# Nanobody mutations against a Cetobacterium nucleotidyltransferase domain

An aspartate on a strand of the target, with other aspartates close by, marks an acidic patch in this binding site, which also takes in neighboring helices and loops. The target is a nucleotidyltransferase domain-containing protein from Cetobacterium, possibly a single domain of it, and the binder is a 114-residue nanobody. All structures and binding outcomes here are computed predictions, not laboratory measurements.

Target sequence: MLTREELLKSLKDNKEKLEMLGAFKIGIFGSYAKGTATEDSDIDILLELNPEGDIYGNYCNVKYFLEELYNKKVDLLTTSHFRRNYKTELAKKHNEIIQKKIMASVIYI

Starting nanobody: QVQLVESGGGLVQAEGSLRLSCLVSGDILDFIRAGWYRQAPGKQREFVARILSIGFLDYADSVRGRFTISKDNSKKTLYLQMGSLQPEDTAVYYCRLKLFDSYWGQGTQVTVSS

Predicted starting complex, target first:
């Protein structure tokens, strides 16, 4: 099973490739960042994409690259998600709570 | 507190259709990372379909073109429309919602007879 330390090293080793695919900033969160991942755990990645590029295509390319590299599903969350316009104050507050929890746990490469 | 309750499973003939529902209880209004998984007897749980963070839909190759994932935020419900069902689709189907932590339903049995 892939460990937190192995995942971080692999991401760092591939940093230039990820930047070529459009990643400005990349980190892990969730169970891998907390050291509680199991064989069934997805790899949770926080991603900041280059806003000047093809954001949709770059998202897909980064996702496919990482999923092929690790032979696991990757849950790729973009930072632009936290800036979405939510229709209600309740949805907005929910998003802020989730964002705070993710940002408190994230480990950037 | 978040609870997920699946429904809509049952026994269906091959080539038939079923629609699974996953009702989300609690104050959750946006299914930004939600999906369906399944587990056949004696096998590991496998990915079926998910809604990605950018709103794109992702499917396992084995179900692409036959299954459709969707959601209705006003009803707090995630759906899986299953068409052209085959005996190989027989499994317990689970919905999953990823907020910060993952939340799983109890599962609903789908049995496809030949």

Numbering is sequential along each chain and follows no antibody scheme. Mutations are always in the nanobody, whose binding loops are CDR1, CDR2 and CDR3. Each variant is made from and compared with the template, the best design up to that point.

## Phe56→Pro

Q: Is Phe56→Pro predicted to retain, exceed or fall short of the template's binding?

A: It falls short. In CDR2, Phe56 rests against the target's helical Tyr56. With proline, the complex cannot be modelled reliably. Losing the aromatic surface while constraining the backbone is a plausible cause.

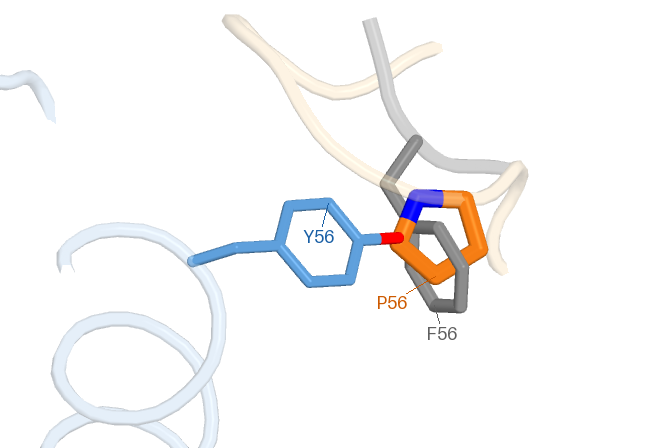
Phe56→Pro laid onto the earlier design's pose near target Tyr56, with the old side chain gray, the new one orange and target residues blue. Each close-up shows one of several predicted models, with close polar atoms joined by dashes; the description keeps to bonds found in a majority of the models.

## Arg33→Asn

Q: Where does Arg33→Asn land relative to the template in predicted binding?

A: Below it. Arg33 of CDR1 forms salt bridges with the target's Asp44 and Asp75 and touches its Phe29. The variant has no dependable pose, probably because short, neutral asparagine cannot replace a long cation in this acidic patch.

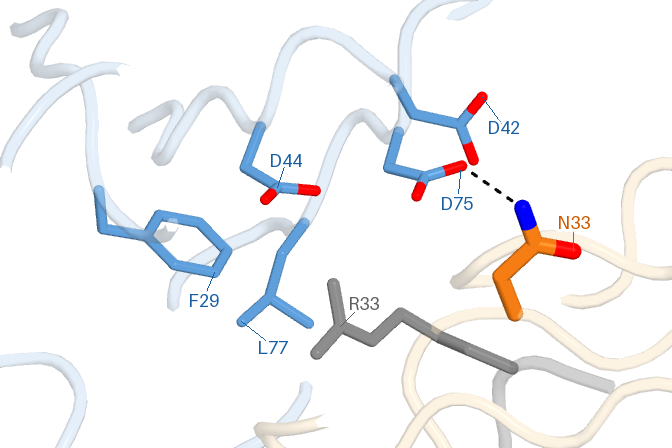
Arg33→Asn with target Phe29, Asp42, Asp44, Asp75 and Leu77.

## Asp58→Tyr

Q: Is Asp58→Tyr worth synthesizing if the goal is tighter binding?

A: No, it is predicted to bind far worse. Asp58 of CDR2 pairs with the target's Lys63 and Lys73, although the like-charged Glu67 is nearby. Tyrosine leaves the nanobody's placement uncertain, and either lost charge or added bulk could be responsible.

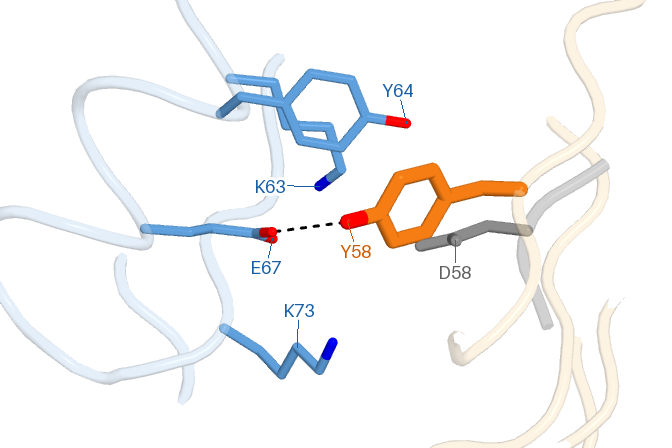
Asp58→Tyr with target Lys63, Tyr64, Glu67 and Lys73.

## Asp58→Ser

Q: Judge Asp58→Ser: does predicted binding drop?

A: Yes, steeply. Serine also removes the carboxylate that pairs with the target's lysines, and no trustworthy pose emerges. Since small and large neutral residues both fare badly, the negative charge is probably what counts.

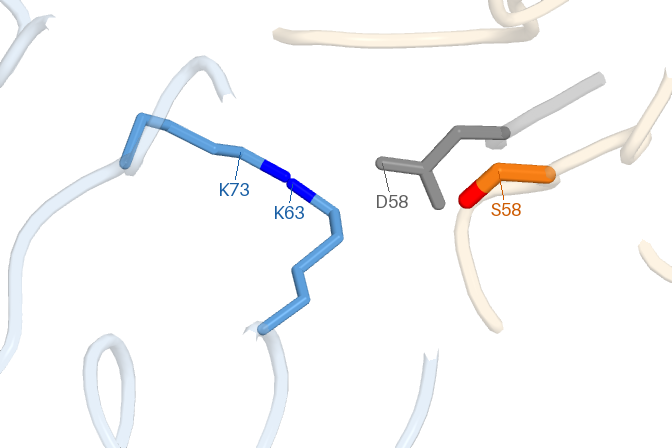
Ser in place of Asp58, with target Lys63 and Lys73.

## Ser53→Val

Q: Does the modelled binding of Ser53→Val match, exceed or fall short of the template's?

A: It falls far short. Ser53 of CDR2 lies against Leu77 on a target strand, and the valine variant finds no convincing placement. A branched side chain without a hydroxyl may fit poorly so near the strand's backbone.

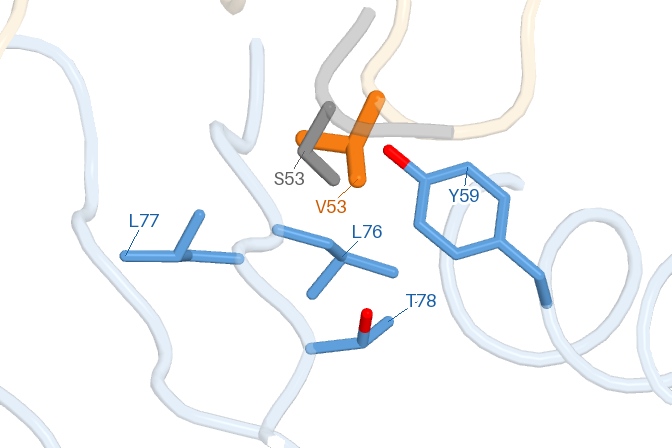
Ser53→Val with target Tyr59, Leu76, Leu77 and Thr78.

## Ile54→Phe

Q: Where does the prediction place Ile54→Phe relative to the template?

A: About on par. Ile54 of CDR2 meets the target's Tyr56 and Tyr59. Phenylalanine keeps these and adds the target's Leu49, Ile55 and Thr78, while the nanobody's Ser53 leaves Leu77. The wider contact brings no evident gain, so Ile54 stays.

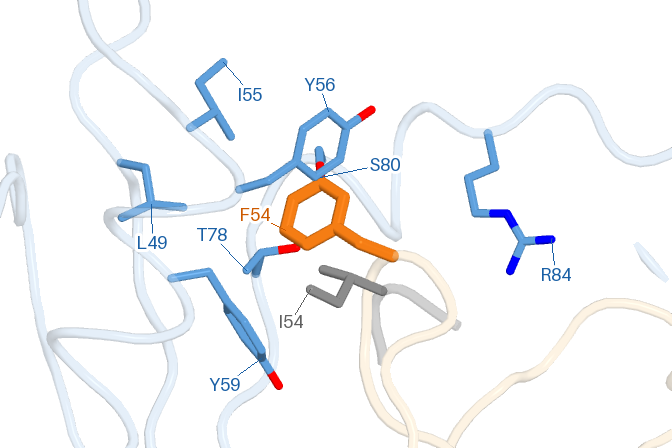
Ile54→Phe with target Leu49, Ile55, Tyr56, Tyr59 and Thr78.

## Leu29→Tyr

Q: For tighter binding, is Leu29→Tyr worth making?

A: Yes, it is predicted to bind far better. Leucine and tyrosine at this CDR1 position both touch the target's helical Ala91, so the local contact does not explain the gain. Elsewhere, the nanobody's Arg50 gains a salt bridge to target Asp42, and its Phe100 reaches target Lys34, hinting at better overall seating. Tyr29 enters the template.

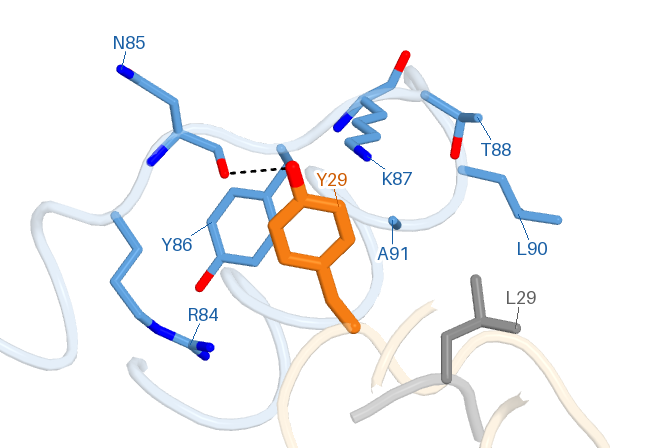
Leu29→Tyr with target Tyr86, Lys87, Thr88, Leu90 and Ala91.

## Leu99→Ser

Q: Does Leu99→Ser lower predicted binding?

A: Yes, sharply. Leu99 of CDR3 leans on the target's helical Ile98. Serine still touches it but offers little nonpolar surface, a likely reason for the drop. The nanobody's Arg50 also loses its salt bridge to target Asp42, and new contacts from CDR2 apparently do not compensate.

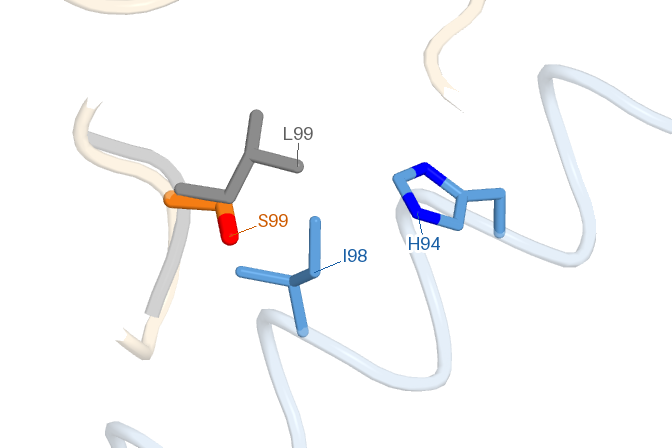
Leu99→Ser with target His94 and Ile98.

## Arg96→Phe

Q: Is Arg96→Phe expected to retain, exceed or fall short of the template's binding?

A: It falls short by a wide margin. Arg96 of CDR3 forms a salt bridge with Asp42 in a target loop. With phenylalanine the binding mode is unresolved, suggesting that this edge of the acidic patch needs a positive partner.

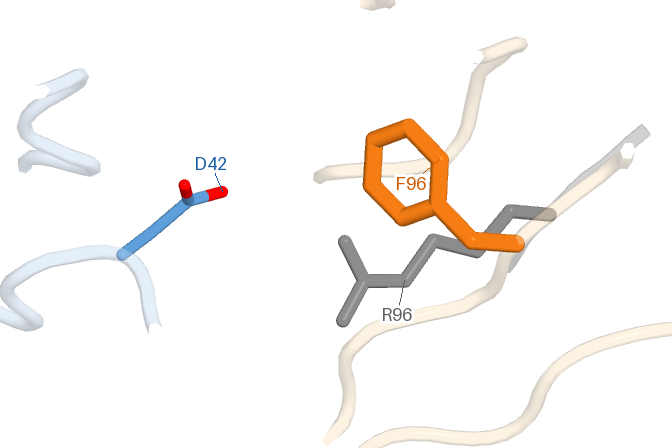
Arg96→Phe with target Asp42.

## Phe56→Tyr

Q: Where does Phe56→Tyr stand against the template in modelled binding?

A: Roughly level. In this template, Phe56 covers the target's Tyr56, Tyr59, Cys60, Lys63 and Tyr64. Tyrosine keeps all but Tyr64. Set beside the proline result, this suggests that the ring matters and the hydroxyl adds little. Phe56 stays.

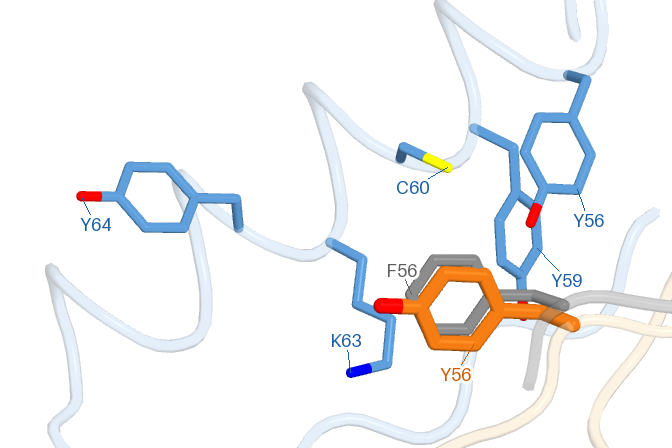
Nanobody Phe56→Tyr with target Tyr56, Tyr59, Cys60, Lys63 and Tyr64.

## Leu99→Phe

Q: Would Leu99→Phe be worth synthesizing for higher affinity?

A: No, its predicted binding is much weaker. Leucine meets the target's Ile98, whereas phenylalanine yields no reliable complex. With serine also doing poorly, the position seems to need both leucine's nonpolar character and its moderate size.

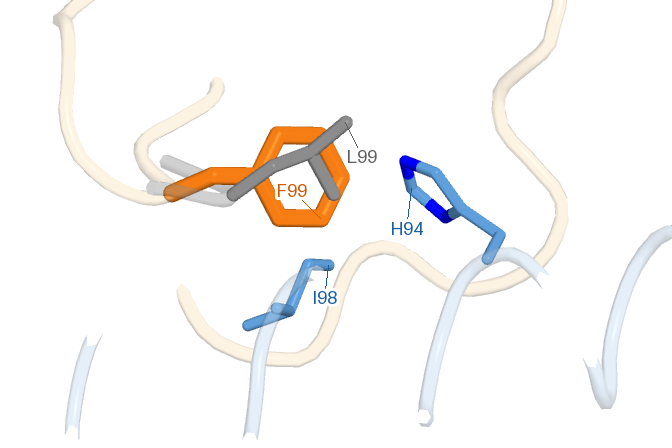
Leu99→Phe with target His94 and Ile98.

## Arg50→Asp

Q: Judge Arg50→Asp: does computed binding drop?

A: Yes, heavily. Arg50 of CDR2 bridges to the target's Asp42 and Glu67 and hydrogen-bonds to its Val74 backbone, despite sitting near Lys63 and Lys73. Aspartate makes no lasting contact, and the nanobody's Ser53 loses its hydrogen bonds to target Thr78. Arginine's reach and charge appear to outweigh any repulsion from the lysines.

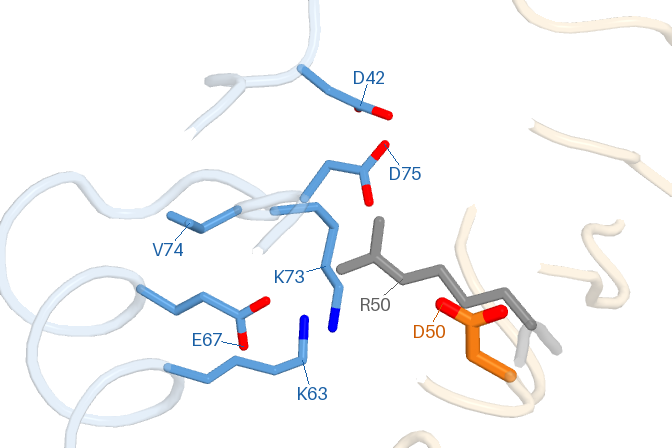
Arg50→Asp with target Asp42, Lys63, Glu67, Lys73 and Val74.

## Ile28→Asp

Q: Does Ile28→Asp retain, exceed or fall short of the template's predicted binding?

A: It exceeds it. Ile28 of CDR1 touches the target's His94. Aspartate instead forms a salt bridge with target Arg83, contacts Lys87 and hydrogen-bonds through its backbone to Asn95. The nanobody's Tyr29 also reaches target Ile98, though its Asp30 loses a salt bridge to Arg84. An acid plausibly suits this basic target loop, and Asp28 joins Tyr29 in the template.

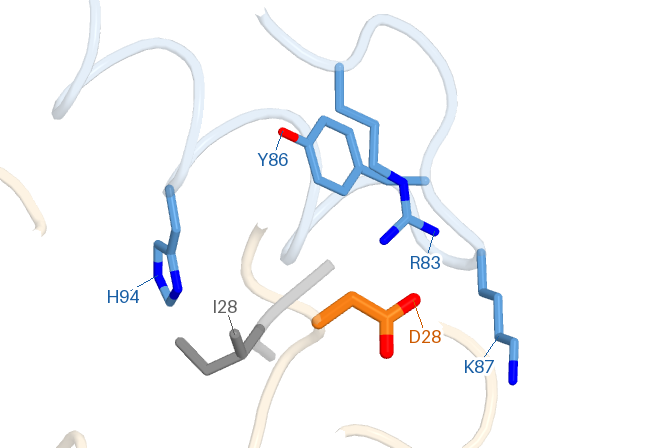
Ile28→Asp with target Arg83, Tyr86, Lys87 and His94.

## Ile54→Leu

Q: Where does Ile54→Leu land in predicted binding?

A: On par with the template. Ile54 now touches the target's His81 as well as Tyr56 and Tyr59. Leucine keeps the tyrosines and trades His81 for Ile55 and Thr78. A similarly sized aliphatic residue seems to serve equally well, and the template is unchanged.

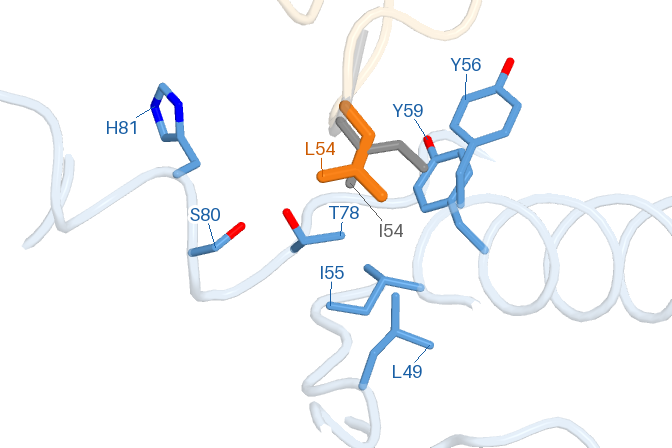
Ile54→Leu with target Ile55, Tyr56, Tyr59, Thr78 and His81.

## Ile32→Asn

Q: Is Ile32→Asn a promising variant to make for tighter binding?

A: No, it is predicted to bind worse. Ile32 of CDR1 sits against His81 in a target loop, while asparagine only grazes the target's His81 and Arg84. The nanobody's Asp28 also loses its backbone hydrogen bond to target Asn95. The nonpolar contact may help hold CDR1 in place.

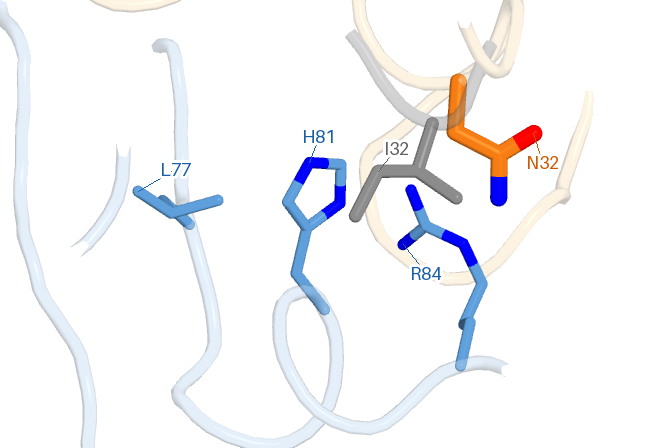
Ile32→Asn with target Leu77, His81 and Arg84.

## Leu52→Met

Q: Does modelled binding drop with Leu52→Met?

A: No, it holds about steady. Leu52 of CDR2 touches the target's Lys63 and Asp75, and methionine swaps Asp75 for Tyr59. Either nonpolar chain seems adequate, so Leu52 stays. Here too the nanobody's Asp28 loses its bond to target Asn95, so that loss alone is unlikely to explain the Ile32→Asn result.

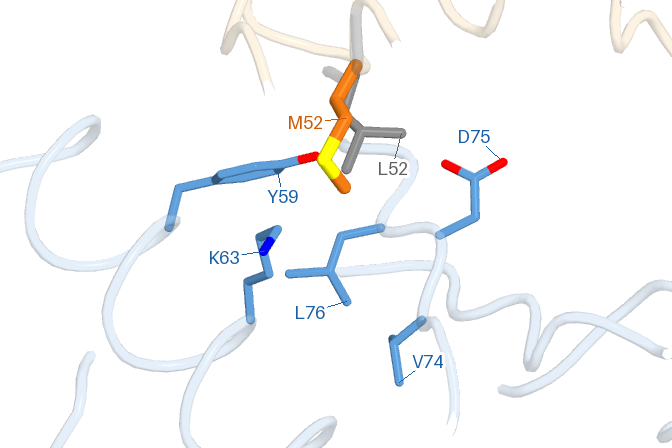
Leu52→Met with target Tyr59, Lys63, Val74, Asp75 and Leu76.

## Ile54→Phe with Asp28 and Tyr29 in place

Q: On the current template, is Ile54→Phe predicted to retain, exceed or fall short of its binding?

A: It falls far short, although the same mutation was neutral earlier. Phenylalanine reaches the same target residues as before, giving up isoleucine's His81 contact. The nanobody's Ser53 loses touch with target Leu77 and its hydrogen bond to the Thr78 backbone. Perhaps this template has less room for a ring, but the contacts do not fully explain the difference.

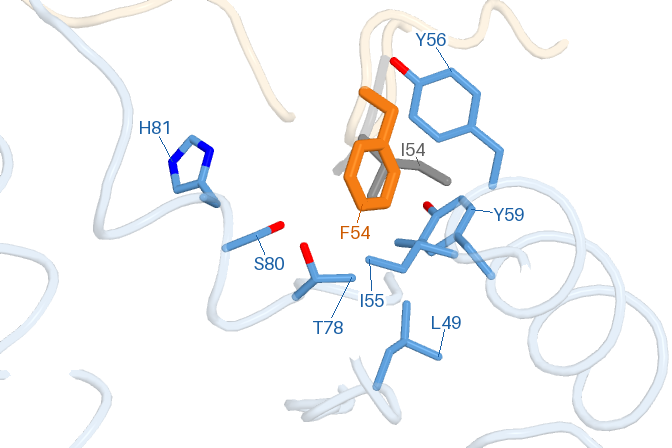
Ile54→Phe with target Leu49, Ile55, Tyr56, Tyr59, Thr78 and His81.

## Ile54→Asp

Q: Where does Ile54→Asp sit relative to the template in computed binding?

A: Far below it. Aspartate hydrogen-bonds to the target's Thr78 and Ser80 but abandons Tyr56, Tyr59 and His81. Polar bonds seem a poor exchange for nonpolar contact with the tyrosines, which leucine preserves.

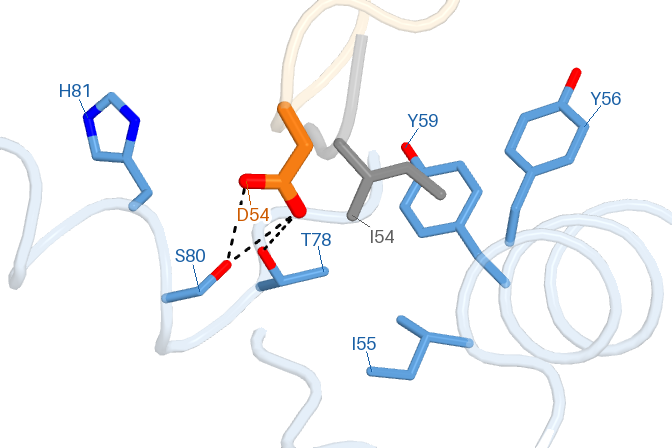
Ile54→Asp with target Tyr56, Tyr59, Thr78, Ser80 and His81.

## Asp27→Gly

Q: Is Asp27→Gly worth synthesizing in pursuit of tighter binding?

A: Yes, it is predicted to bind better. Asp27 of CDR1 touches the target's Ala91 and hydrogen-bonds to His94, whereas glycine merely brushes His94. However, the nanobody's Asp28 takes over the Ala91 contact and gains a backbone hydrogen bond to His94, and its Asp30 gains one to target Asn95. Glycine's flexibility may let the loop settle against the helix. Gly27 is carried forward.

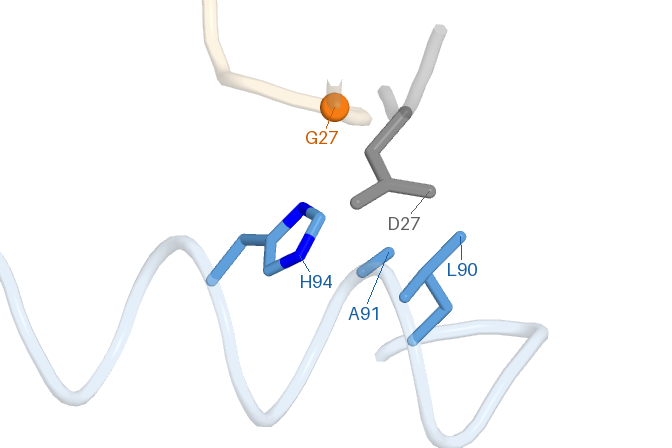
Asp27→Gly with target Leu90, Ala91 and His94.

## The best design

The best design is Asp27→Gly/Ile28→Asp/Leu29→Tyr, with every change in CDR1. It is predicted to bind far better than the starting nanobody, and its interface is modelled with confidence.

Final nanobody: QVQLVESGGGLVQAEGSLRLSCLVSGGDYDFIRAGWYRQAPGKQREFVARILSIGFLDYADSVRGRFTISKDNSKKTLYLQMGSLQPEDTAVYYCRLKLFDSYWGQGTQVTVSS

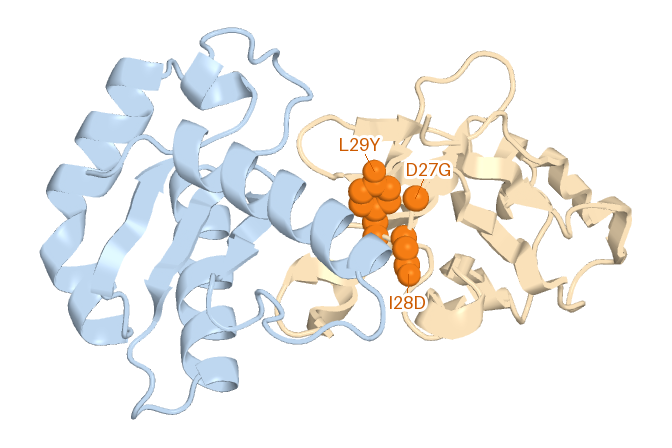
The final complex, with the target pale blue, the nanobody pale orange and the side chains that differ from the start as orange spheres.

## What this target wants from a binder

The predictions favor positive charge facing the target's Asp42, Asp44 and Asp75. The nanobody's Arg33 and Arg96 supply it, along with Lys98, which was never mutated. Nearby, they favor arginine at nanobody position 50, reaching target Glu67 and the Val74 backbone, and an acid at 58, facing target Lys63.

Along the target helix bearing Tyr56 and Tyr59, the models prefer an aromatic ring at nanobody position 56, isoleucine or leucine at 54, and leucine or methionine at 52. Small, polar Ser53 suits the adjoining target strand. The nanobody's Leu99 suits target Ile98, and its Ile32 is preferred to asparagine beside the target's His81 loop.

In CDR1, the predictions favor Gly27, Asp28 and Tyr29. The finished loop lies along the target's Ala91, His94, Asn95 and Ile98, held partly by backbone hydrogen bonds. The salt bridge from Asp28 to target Arg83 is absent from the final model, so it may not be essential.

The predictions argue against neutralizing or reversing the tested charges at nanobody positions 33, 50, 58 and 96, and against polar replacements at 32, 54 and 99. They also disfavor proline at 56 and added bulk at 53, 99 or, in the later template, 54.